An exposed isoleucine sits at the centre of this binding site, on a helix that also presents acidic side chains and lies beside a set of strands. The target is a DUF4348 domain-containing protein from Segetibacter, and its partner is a 92-residue helical minibinder. All structures and effects described here are predictions from a structural model, plausible but untested by experiment.

Target sequence: MEPLFEAKALYENEYVLYNIYRIERERYKAELIVNDDEEDKTTAPKELFVTKKNGKWHIEDSTFNELGLTLGIEIDAFNNGYGALLGRIGVT

Starting binder sequence: MSFFDVTEEILKILINVEDEEEKEEILKIFLTIMDGMGHSPEDAVEYLAKVLKMMGGTKEQIEELRELAKNSKLIDEETKKEVDKVFDKILQ

A model of the two together, with the target as the first chain:
Amino acid sequence: MEPLFEAKALYENEYVLYNIYRIERERYKAELIVNDDEEDKTTAPKELFVTKKNGKWHIEDSTFNELGLTLGIEIDAFNNGYGALLGRIGVT
Amino acid sequence: MSFFDVTEEILKILINVEDEEEKEEILKIFLTIMDGMGHSPEDAVEYLAKVLKMMGGTKEQIEELRELAKNSKLIDEETKKEVDKVFDKILQ
Repeated sequence: MEPLFEAKALYENEYVLYNIYRIERERYKAELIVNDDEEDKTTAPKELFVTKKNGKWHIEDSTFNELGLTLGIEIDAFNNGYGALLGRIGVT
Repeated sequence: MSFFDVTEEILKILINVEDEEEKEEILKIFLTIMDGMGHSPEDAVEYLAKVLKMMGGTKEQIEELRELAKNSKLIDEETKKEVDKVFDKILQ
């Protein structure tokens, strides 16, 4: 299945790329995007699930709360169409 | 283009501006975007600080962001206390 979008997330002082898929209305899967020659260079989790509950993003493994925050922000930006908002800012 | 990329561009503008009133206007834009996405000023400033650190922002630049948030008219005093704790952890 095609991902909704590619997200940049923060993990241990580096950013990593994830493909984002909607599993349910409020639950998303993030799959790590790695090059073949970079596969052993990162400790970022290859797969994560993030859920929005009561306006807050939750992640099943609390070890990755920073990823949950930054992925949640990217998902909110995608869902709220921040591109249109950015265009309004640029018009002035 | 990811929200991370948008945030980086905003930070590049922010760190190159010397006028404090102009910095406040840039902060207002970012807080407005984040509010539209359902994120508090605390979440927004935390994200700015983390992205700035990731971009290779110096300790001095991160402290300038801390002072901007501390002096901002856009953030209530109770929220400023929570934001300051975020900076304590980031600068650790």

At the outset, binder Phe3, Met34, His39 and Tyr47 surround that isoleucine, target Ile73, while binder Phe4, Asp5 and Met54 reach the strands. Each variant is made from, and compared with, the best design so far, called the reference.

Would you rate Met1Phe with Phe3Trp as positive, negative or null for affinity?

Result: Null, the model predicts, so the reference stands. Binder Trp3 keeps the phenylalanine's packing against target Ile73 and Ala77 and its backbone hydrogen bond to Glu74. Binder Phe1 finds target Leu86 and Val91, without evident benefit.

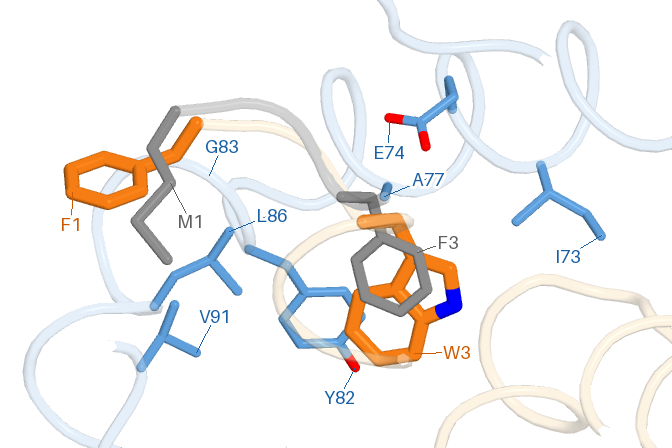
Phe3Trp and Met1Phe near target Ile73, Glu74, Ala77, Leu86 and Val91, with old side chains gray, new ones orange and target residues blue. These views use one predicted model apiece and draw its polar contacts as dashes; the discussion ignores those that don't recur across predictions.

Does the variant with His39Tyr and Glu46Gln show enhanced affinity?

Result: No, predicted affinity is comparable, and neither replacement is kept. In a binder loop, tyrosine reproduces histidine's contact with target Ile73 and hydrogen bond to Asp76. Binder position 46 lets go of target Leu69 at little apparent cost.

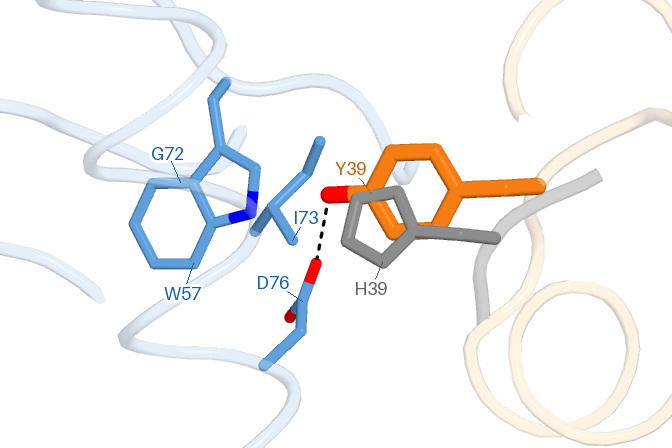
His39Tyr beside target Ile73 and Asp76.

If you tried Lys50Leu and Lys53Met in the binder's third helix, what would you anticipate?

Result: Essentially no change in modelled binding, so both lysines stay. Binder Leu50 settles against target Leu10, which lysine only grazes, while Met53 remains marginal. Binder Phe4 and Asp5 lose some packing on the strands, perhaps cancelling any gain.

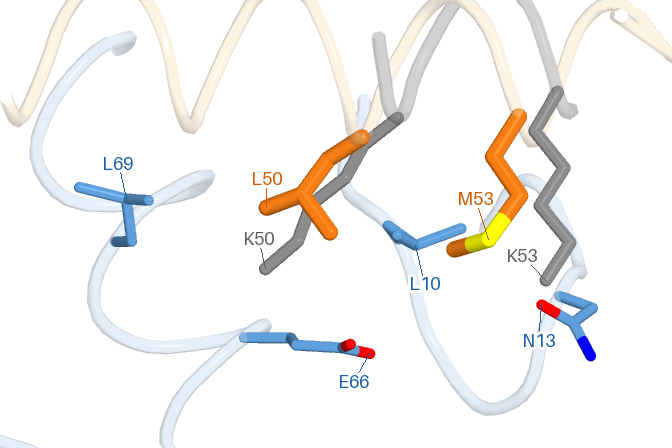
Lys50Leu and Lys53Met near target Leu10, Asn13, Glu66 and Leu69.

Is Met54Leu affinity-enhancing, affinity-reducing or neutral?

Result: Affinity-enhancing in the prediction, and it becomes the reference. Leucine keeps methionine's contacts with target Asn13, Glu14 and Tyr15, while binder Lys50 takes over at target Leu10. A shorter, less flexible hydrophobic side chain may fit this patch more economically.

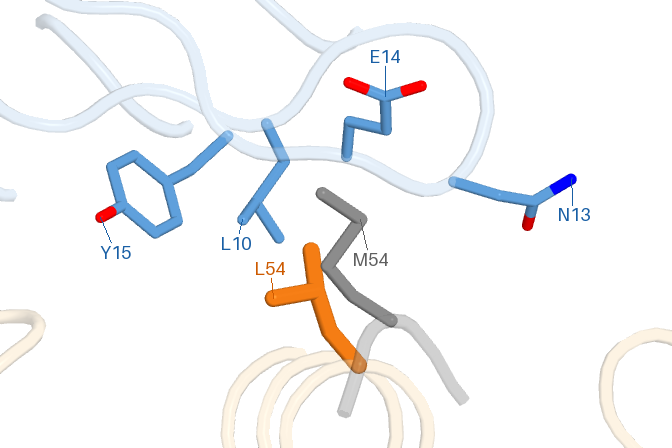
Met54Leu among target Leu10, Asn13, Glu14 and Tyr15.

Does Tyr47Ala do anything to binding at all?

Result: Yes, it greatly weakens predicted binding and is dropped. From the third helix, the tyrosine spans target Leu10, Thr70 and Ile73, linking strand and helix. Alanine is presumably too small to do so, and the model can no longer place the binder reliably.

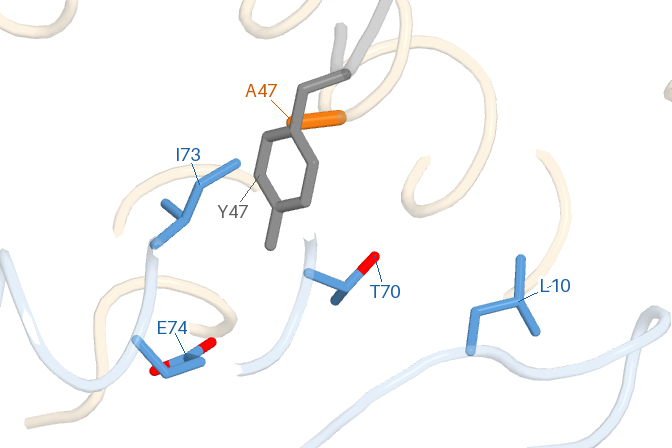
Tyr47Ala facing target Leu10, Thr70, Ile73 and Glu74.

How would you rate Phe3Trp with Lys70Met for affinity?

Result: Positive, the model suggests, and both carry forward. The larger ring retains its predecessor's contacts and adds packing against target Glu74 and Tyr82, whereas binder position 70 has no lasting target contact either way. That points toward tryptophan, but it brings no gain when paired with Met1Phe, so the credit is uncertain.

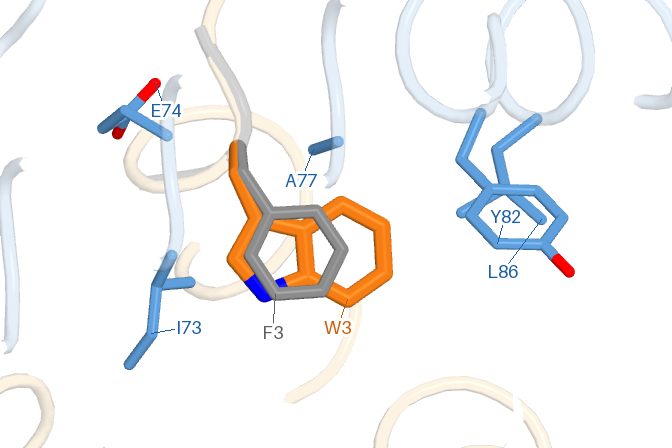
Phe3Trp beside target Ile73, Glu74, Ala77 and Tyr82.

Does Trp3Asp enhance affinity over the reference?

Result: No, computed affinity is sharply diminished, and tryptophan stays. No dependable bound arrangement emerges. Aspartate removes the broad surface covering target Ile73, Ala77 and Tyr82, and its charge probably repels target Glu74.

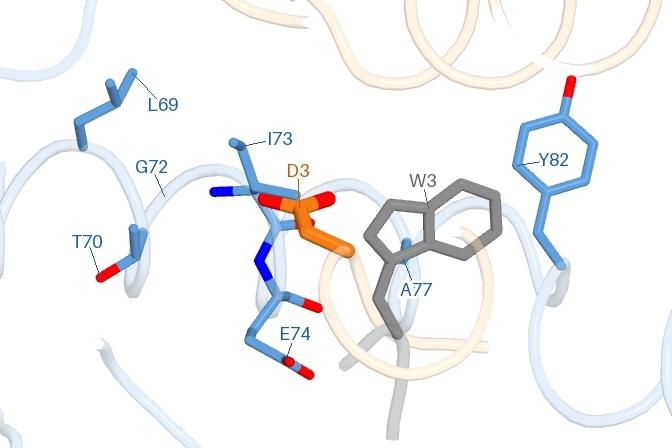
Trp3Asp laid onto the earlier design's pose, near target Ile73, Glu74, Ala77 and Tyr82.

What would you anticipate from Ile33Pro with Lys50Met?

Result: A decline in predicted binding, so neither is kept. Binder Pro33 still touches target Tyr82, but proline may distort the second helix. Binder Met50 keeps contact with target Leu10 while forfeiting the salt bridge to Glu66. Either could be responsible.

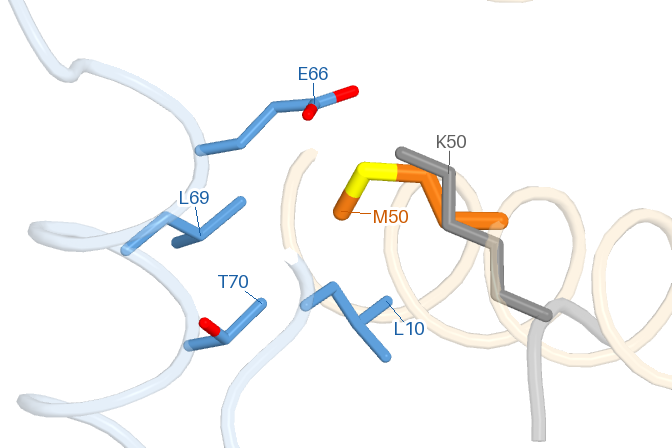
Lys50Met near target Leu10 and Glu66.

How would you classify the variant with Ile33Tyr and Tyr47Met?

Result: Strongly affinity-reducing in the model, and it is set aside. Binder Tyr33 gains hydrogen bonds to target Asn80 and the backbone of Gly81 and Tyr82. Binder Met47, however, holds only target Ile73, releasing Leu10 and Thr70. Given Tyr47Ala, the missing ring is the likelier cause.

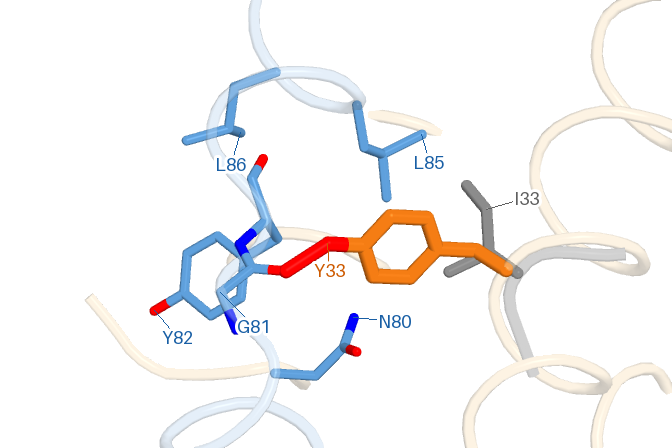
Ile33Tyr beside target Asn80, Gly81, Tyr82 and Leu85.

Does Ile13Val, in the binder's first helix, do anything to binding?

Result: Not really, it is predicted to be neutral, and isoleucine remains. Neither side chain engages the target consistently here, which may be why trimming a carbon matters little.

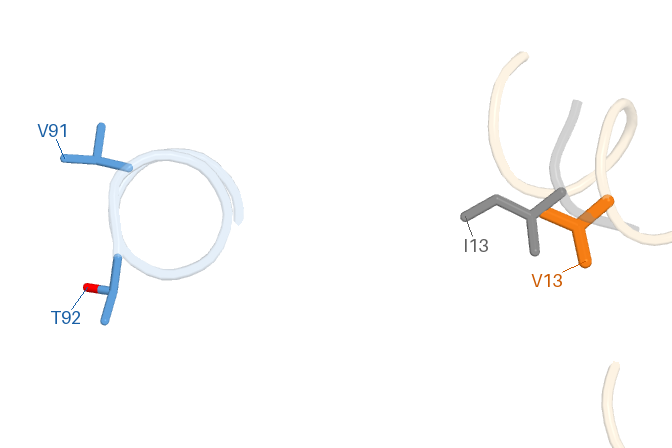
Ile13Val near target Val91 and Thr92.

Is Val6Ala with Leu54Lys positive, negative or null for affinity?

Result: Very negative, by prediction, and both are discarded. Binder Ala6 scarcely reaches target Leu86, against which valine rests. Binder Lys54 forms a salt bridge with target Glu14 but also moves onto Leu10, which binder Tyr47 and Lys50 leave. The new charge pair apparently cannot offset the disturbed packing.

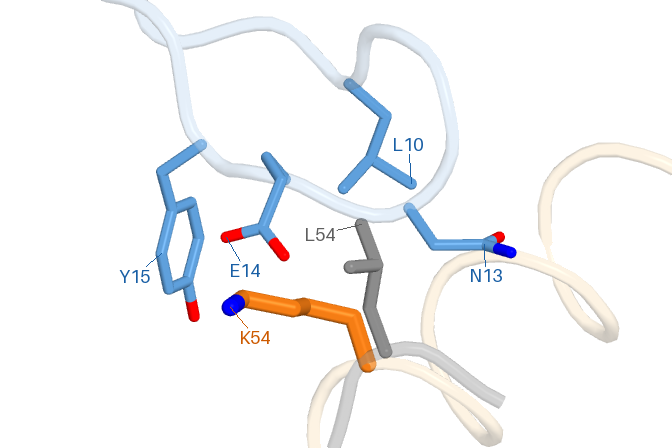
Leu54Lys among target Leu10, Asn13, Glu14 and Tyr15.

Does the variant with Asp5Met and Gly38Met show enhanced affinity?

Result: No, expected affinity is much diminished, and the reference holds. Binder Met5 gives up aspartate's salt bridge to target Lys8, while position 38 still only brushes target Gly55. Losing the charge pair may hurt, as may replacing a flexible loop glycine.

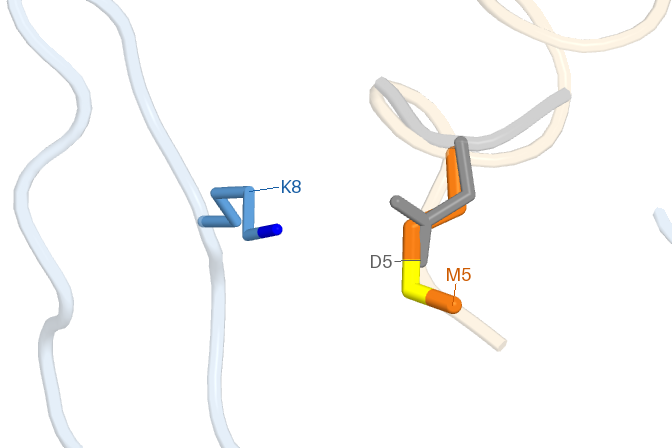
Asp5Met beside target Lys8.

If you tried Leu54Glu alone, what outcome would you expect?

Result: A steep decline in modelled binding, so leucine stays. Glutamate leaves target Asn13 and Glu14 for Leu10, and binder Tyr47 loses target Leu10 and Thr70. Repulsion from target Glu14 is plausible, but the lysine variant also dislodges binder Tyr47 from target Leu10, suggesting that either charge fits poorly.

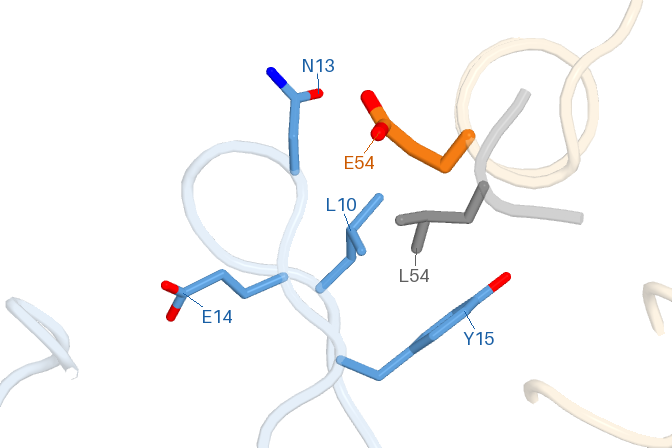
Leu54Glu among target Leu10, Asn13, Glu14 and Tyr15.

Are Ile15Phe, His39Arg and Glu42Lys together affinity-enhancing, affinity-reducing or neutral?

Result: Affinity-enhancing, as computed, and all three join the reference. Binder Arg39 stays against target Ile73 and turns histidine's hydrogen bond with Asp76 into a salt bridge. Binder positions 15 and 42 make no persistent target contact, so arginine is the natural explanation, though it is not tested alone.

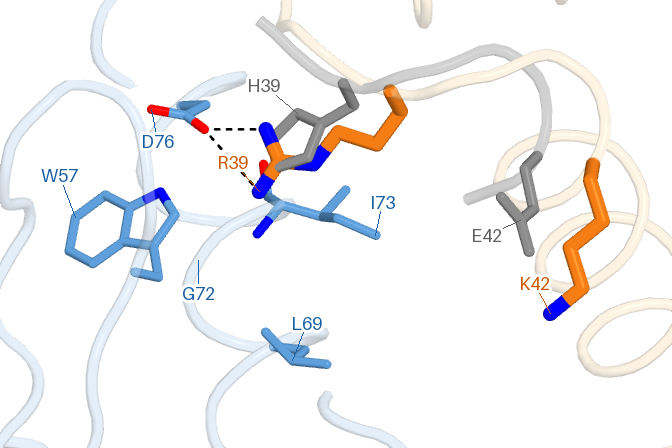
His39Arg and Glu42Lys near target Trp57, Leu69, Ile73 and Asp76.

Do Ile33Val and Gly36Asp, in the second helix, affect binding at all?

Result: Yes, they strengthen predicted binding, and both are retained. Binder Val33 keeps target Tyr82 and adds Leu85, while binder Asp36 offers that tyrosine a hydrogen bond that glycine lacks. Binder Trp3 and Val6 also reach target Leu85, and binder Ile13 meets target Val91, suggesting a closer fit along this edge.

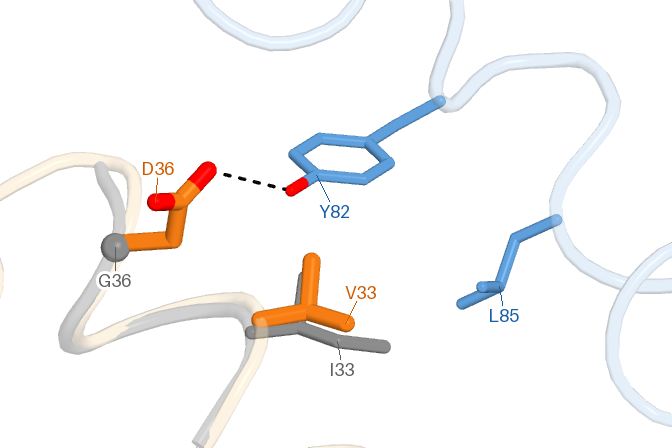
Ile33Val and Gly36Asp beside target Tyr82 and Leu85.

How would you rate Lys50Pro with Leu54Phe for affinity?

Result: Negative, the model predicts, and neither is adopted. Proline loses the salt bridge to target Glu66 and may strain the third helix. Binder Phe54 trades target Asn13 and Glu14 for Leu10 and Tyr15. Binder Tyr47 comes off target Leu10, although it gains a hydrogen bond to Glu74.

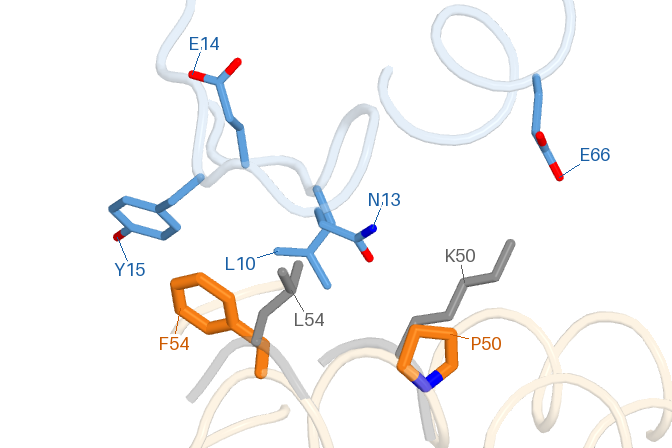
Leu54Phe and Lys50Pro near target Leu10, Glu14, Tyr15 and Glu66.

Does the variant with Arg39Ala and Leu54Met improve on the reference's affinity?

Result: No, predicted affinity is greatly diminished, and the variant is dropped. Binder Ala39 reaches neither target Ile73 nor Asp76. The binder shifts and its first helix sheds contacts, even though Met54 adds target Leu10 and Tyr15. Both replacements may contribute, since methionine already trails leucine at this position.

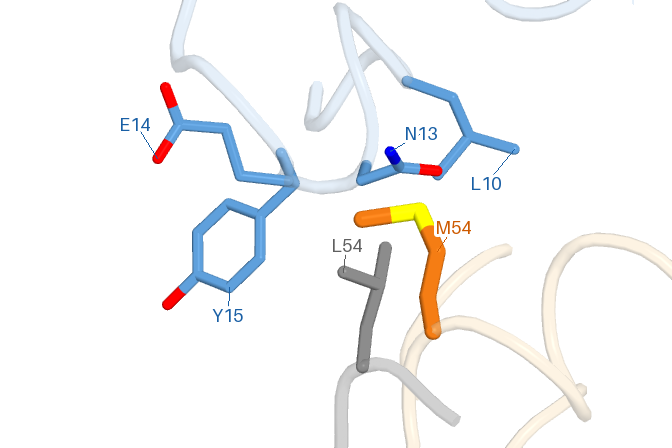
Leu54Met among target Leu10, Asn13, Glu14 and Tyr15.

What would you anticipate from Ile13Val with Tyr47Gln?

Result: A large decline in computed binding, leaving the reference unchanged. Binder Gln47 merely skims target Ile73, binder Val13 loses target Val91, and binder Arg39 loses its salt bridge. With Ile13Val neutral in an earlier reference, removal of the aromatic ring is the stronger suspect.

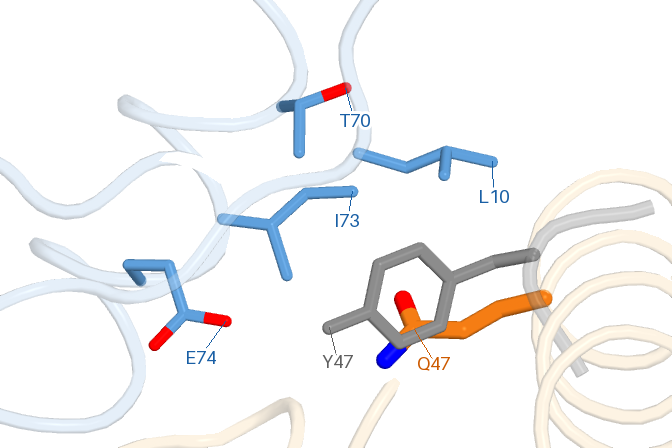
Tyr47Gln facing target Leu10, Thr70, Ile73 and Glu74.

How would you classify Met37Phe with Leu54Met?

Result: Strongly affinity-reducing in the prediction, so neither is kept. Binder Phe37 retains target Asp76 and Ala77 but loses Tyr82, and binder Met54 again extends to target Leu10. Binder Val6 and Glu9 lose their packing around target Leu85. A rigid ring may suit position 37 less well than methionine, but its effect cannot be separated from that of Leu54Met.

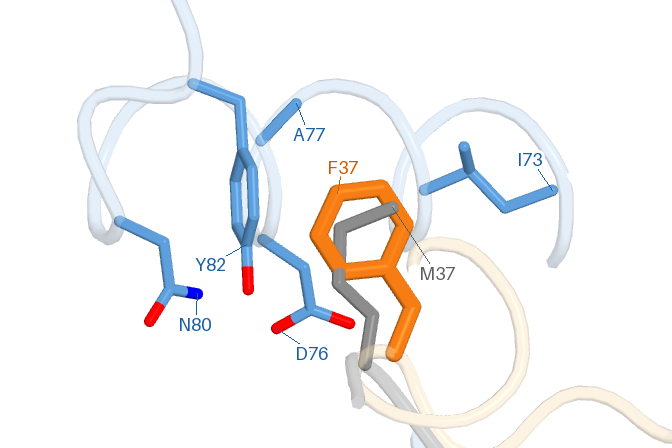
Met37Phe beside target Asp76, Ala77, Asn80 and Tyr82.

The best design overall carries Phe3Trp, Ile15Phe, Ile33Val, Gly36Asp, His39Arg, Glu42Lys, Met54Leu and Lys70Met. It is predicted to bind far better than the starting design, with a confidently modelled interface.

Final binder sequence: MSWFDVTEEILKILFNVEDEEEKEEILKIFLTVMDDMGRSPKDAVEYLAKVLKLMGGTKEQIEELRELAMNSKLIDEETKKEVDKVFDKILQ

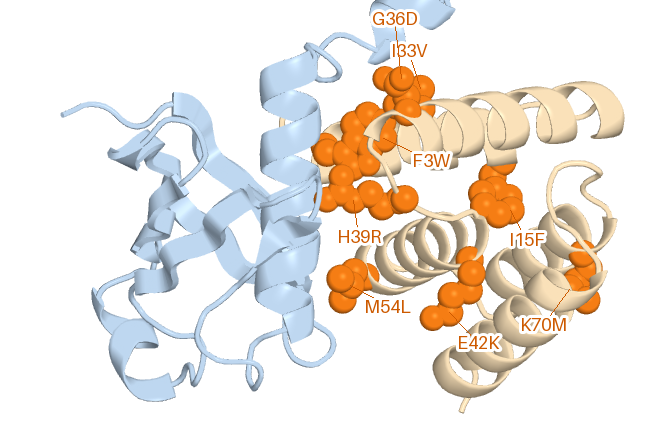
The final complex, with the target pale blue, the binder pale orange and side chains that differ from the start as orange spheres.

The predictions favor a binder with large aromatic side chains around target Ile73: binder Trp3 extending toward target Ala77 and Tyr82, and binder Tyr47 bridging to target Thr70 and Leu10. At binder position 54, they prefer a compact leucine against target Asn13 and Glu14.

Around this core they favor complementary charges, pairing binder Asp5, Arg39 and Lys50 with target Lys8, Asp76 and Glu66, respectively. Near target Tyr82, they favor hydrophobic Val33 and Met37 and a hydrogen-bonding Asp36 in the binder. These preferences rest on combined replacements and are less certain, and Lys50 gives way to leucine in one variant without evident cost.

The predictions argue against removing either aromatic anchor, putting a charged or longer side chain at position 54, and probably against proline within the helices. New contacts at the rim are not expected to make up for lost packing at the centre.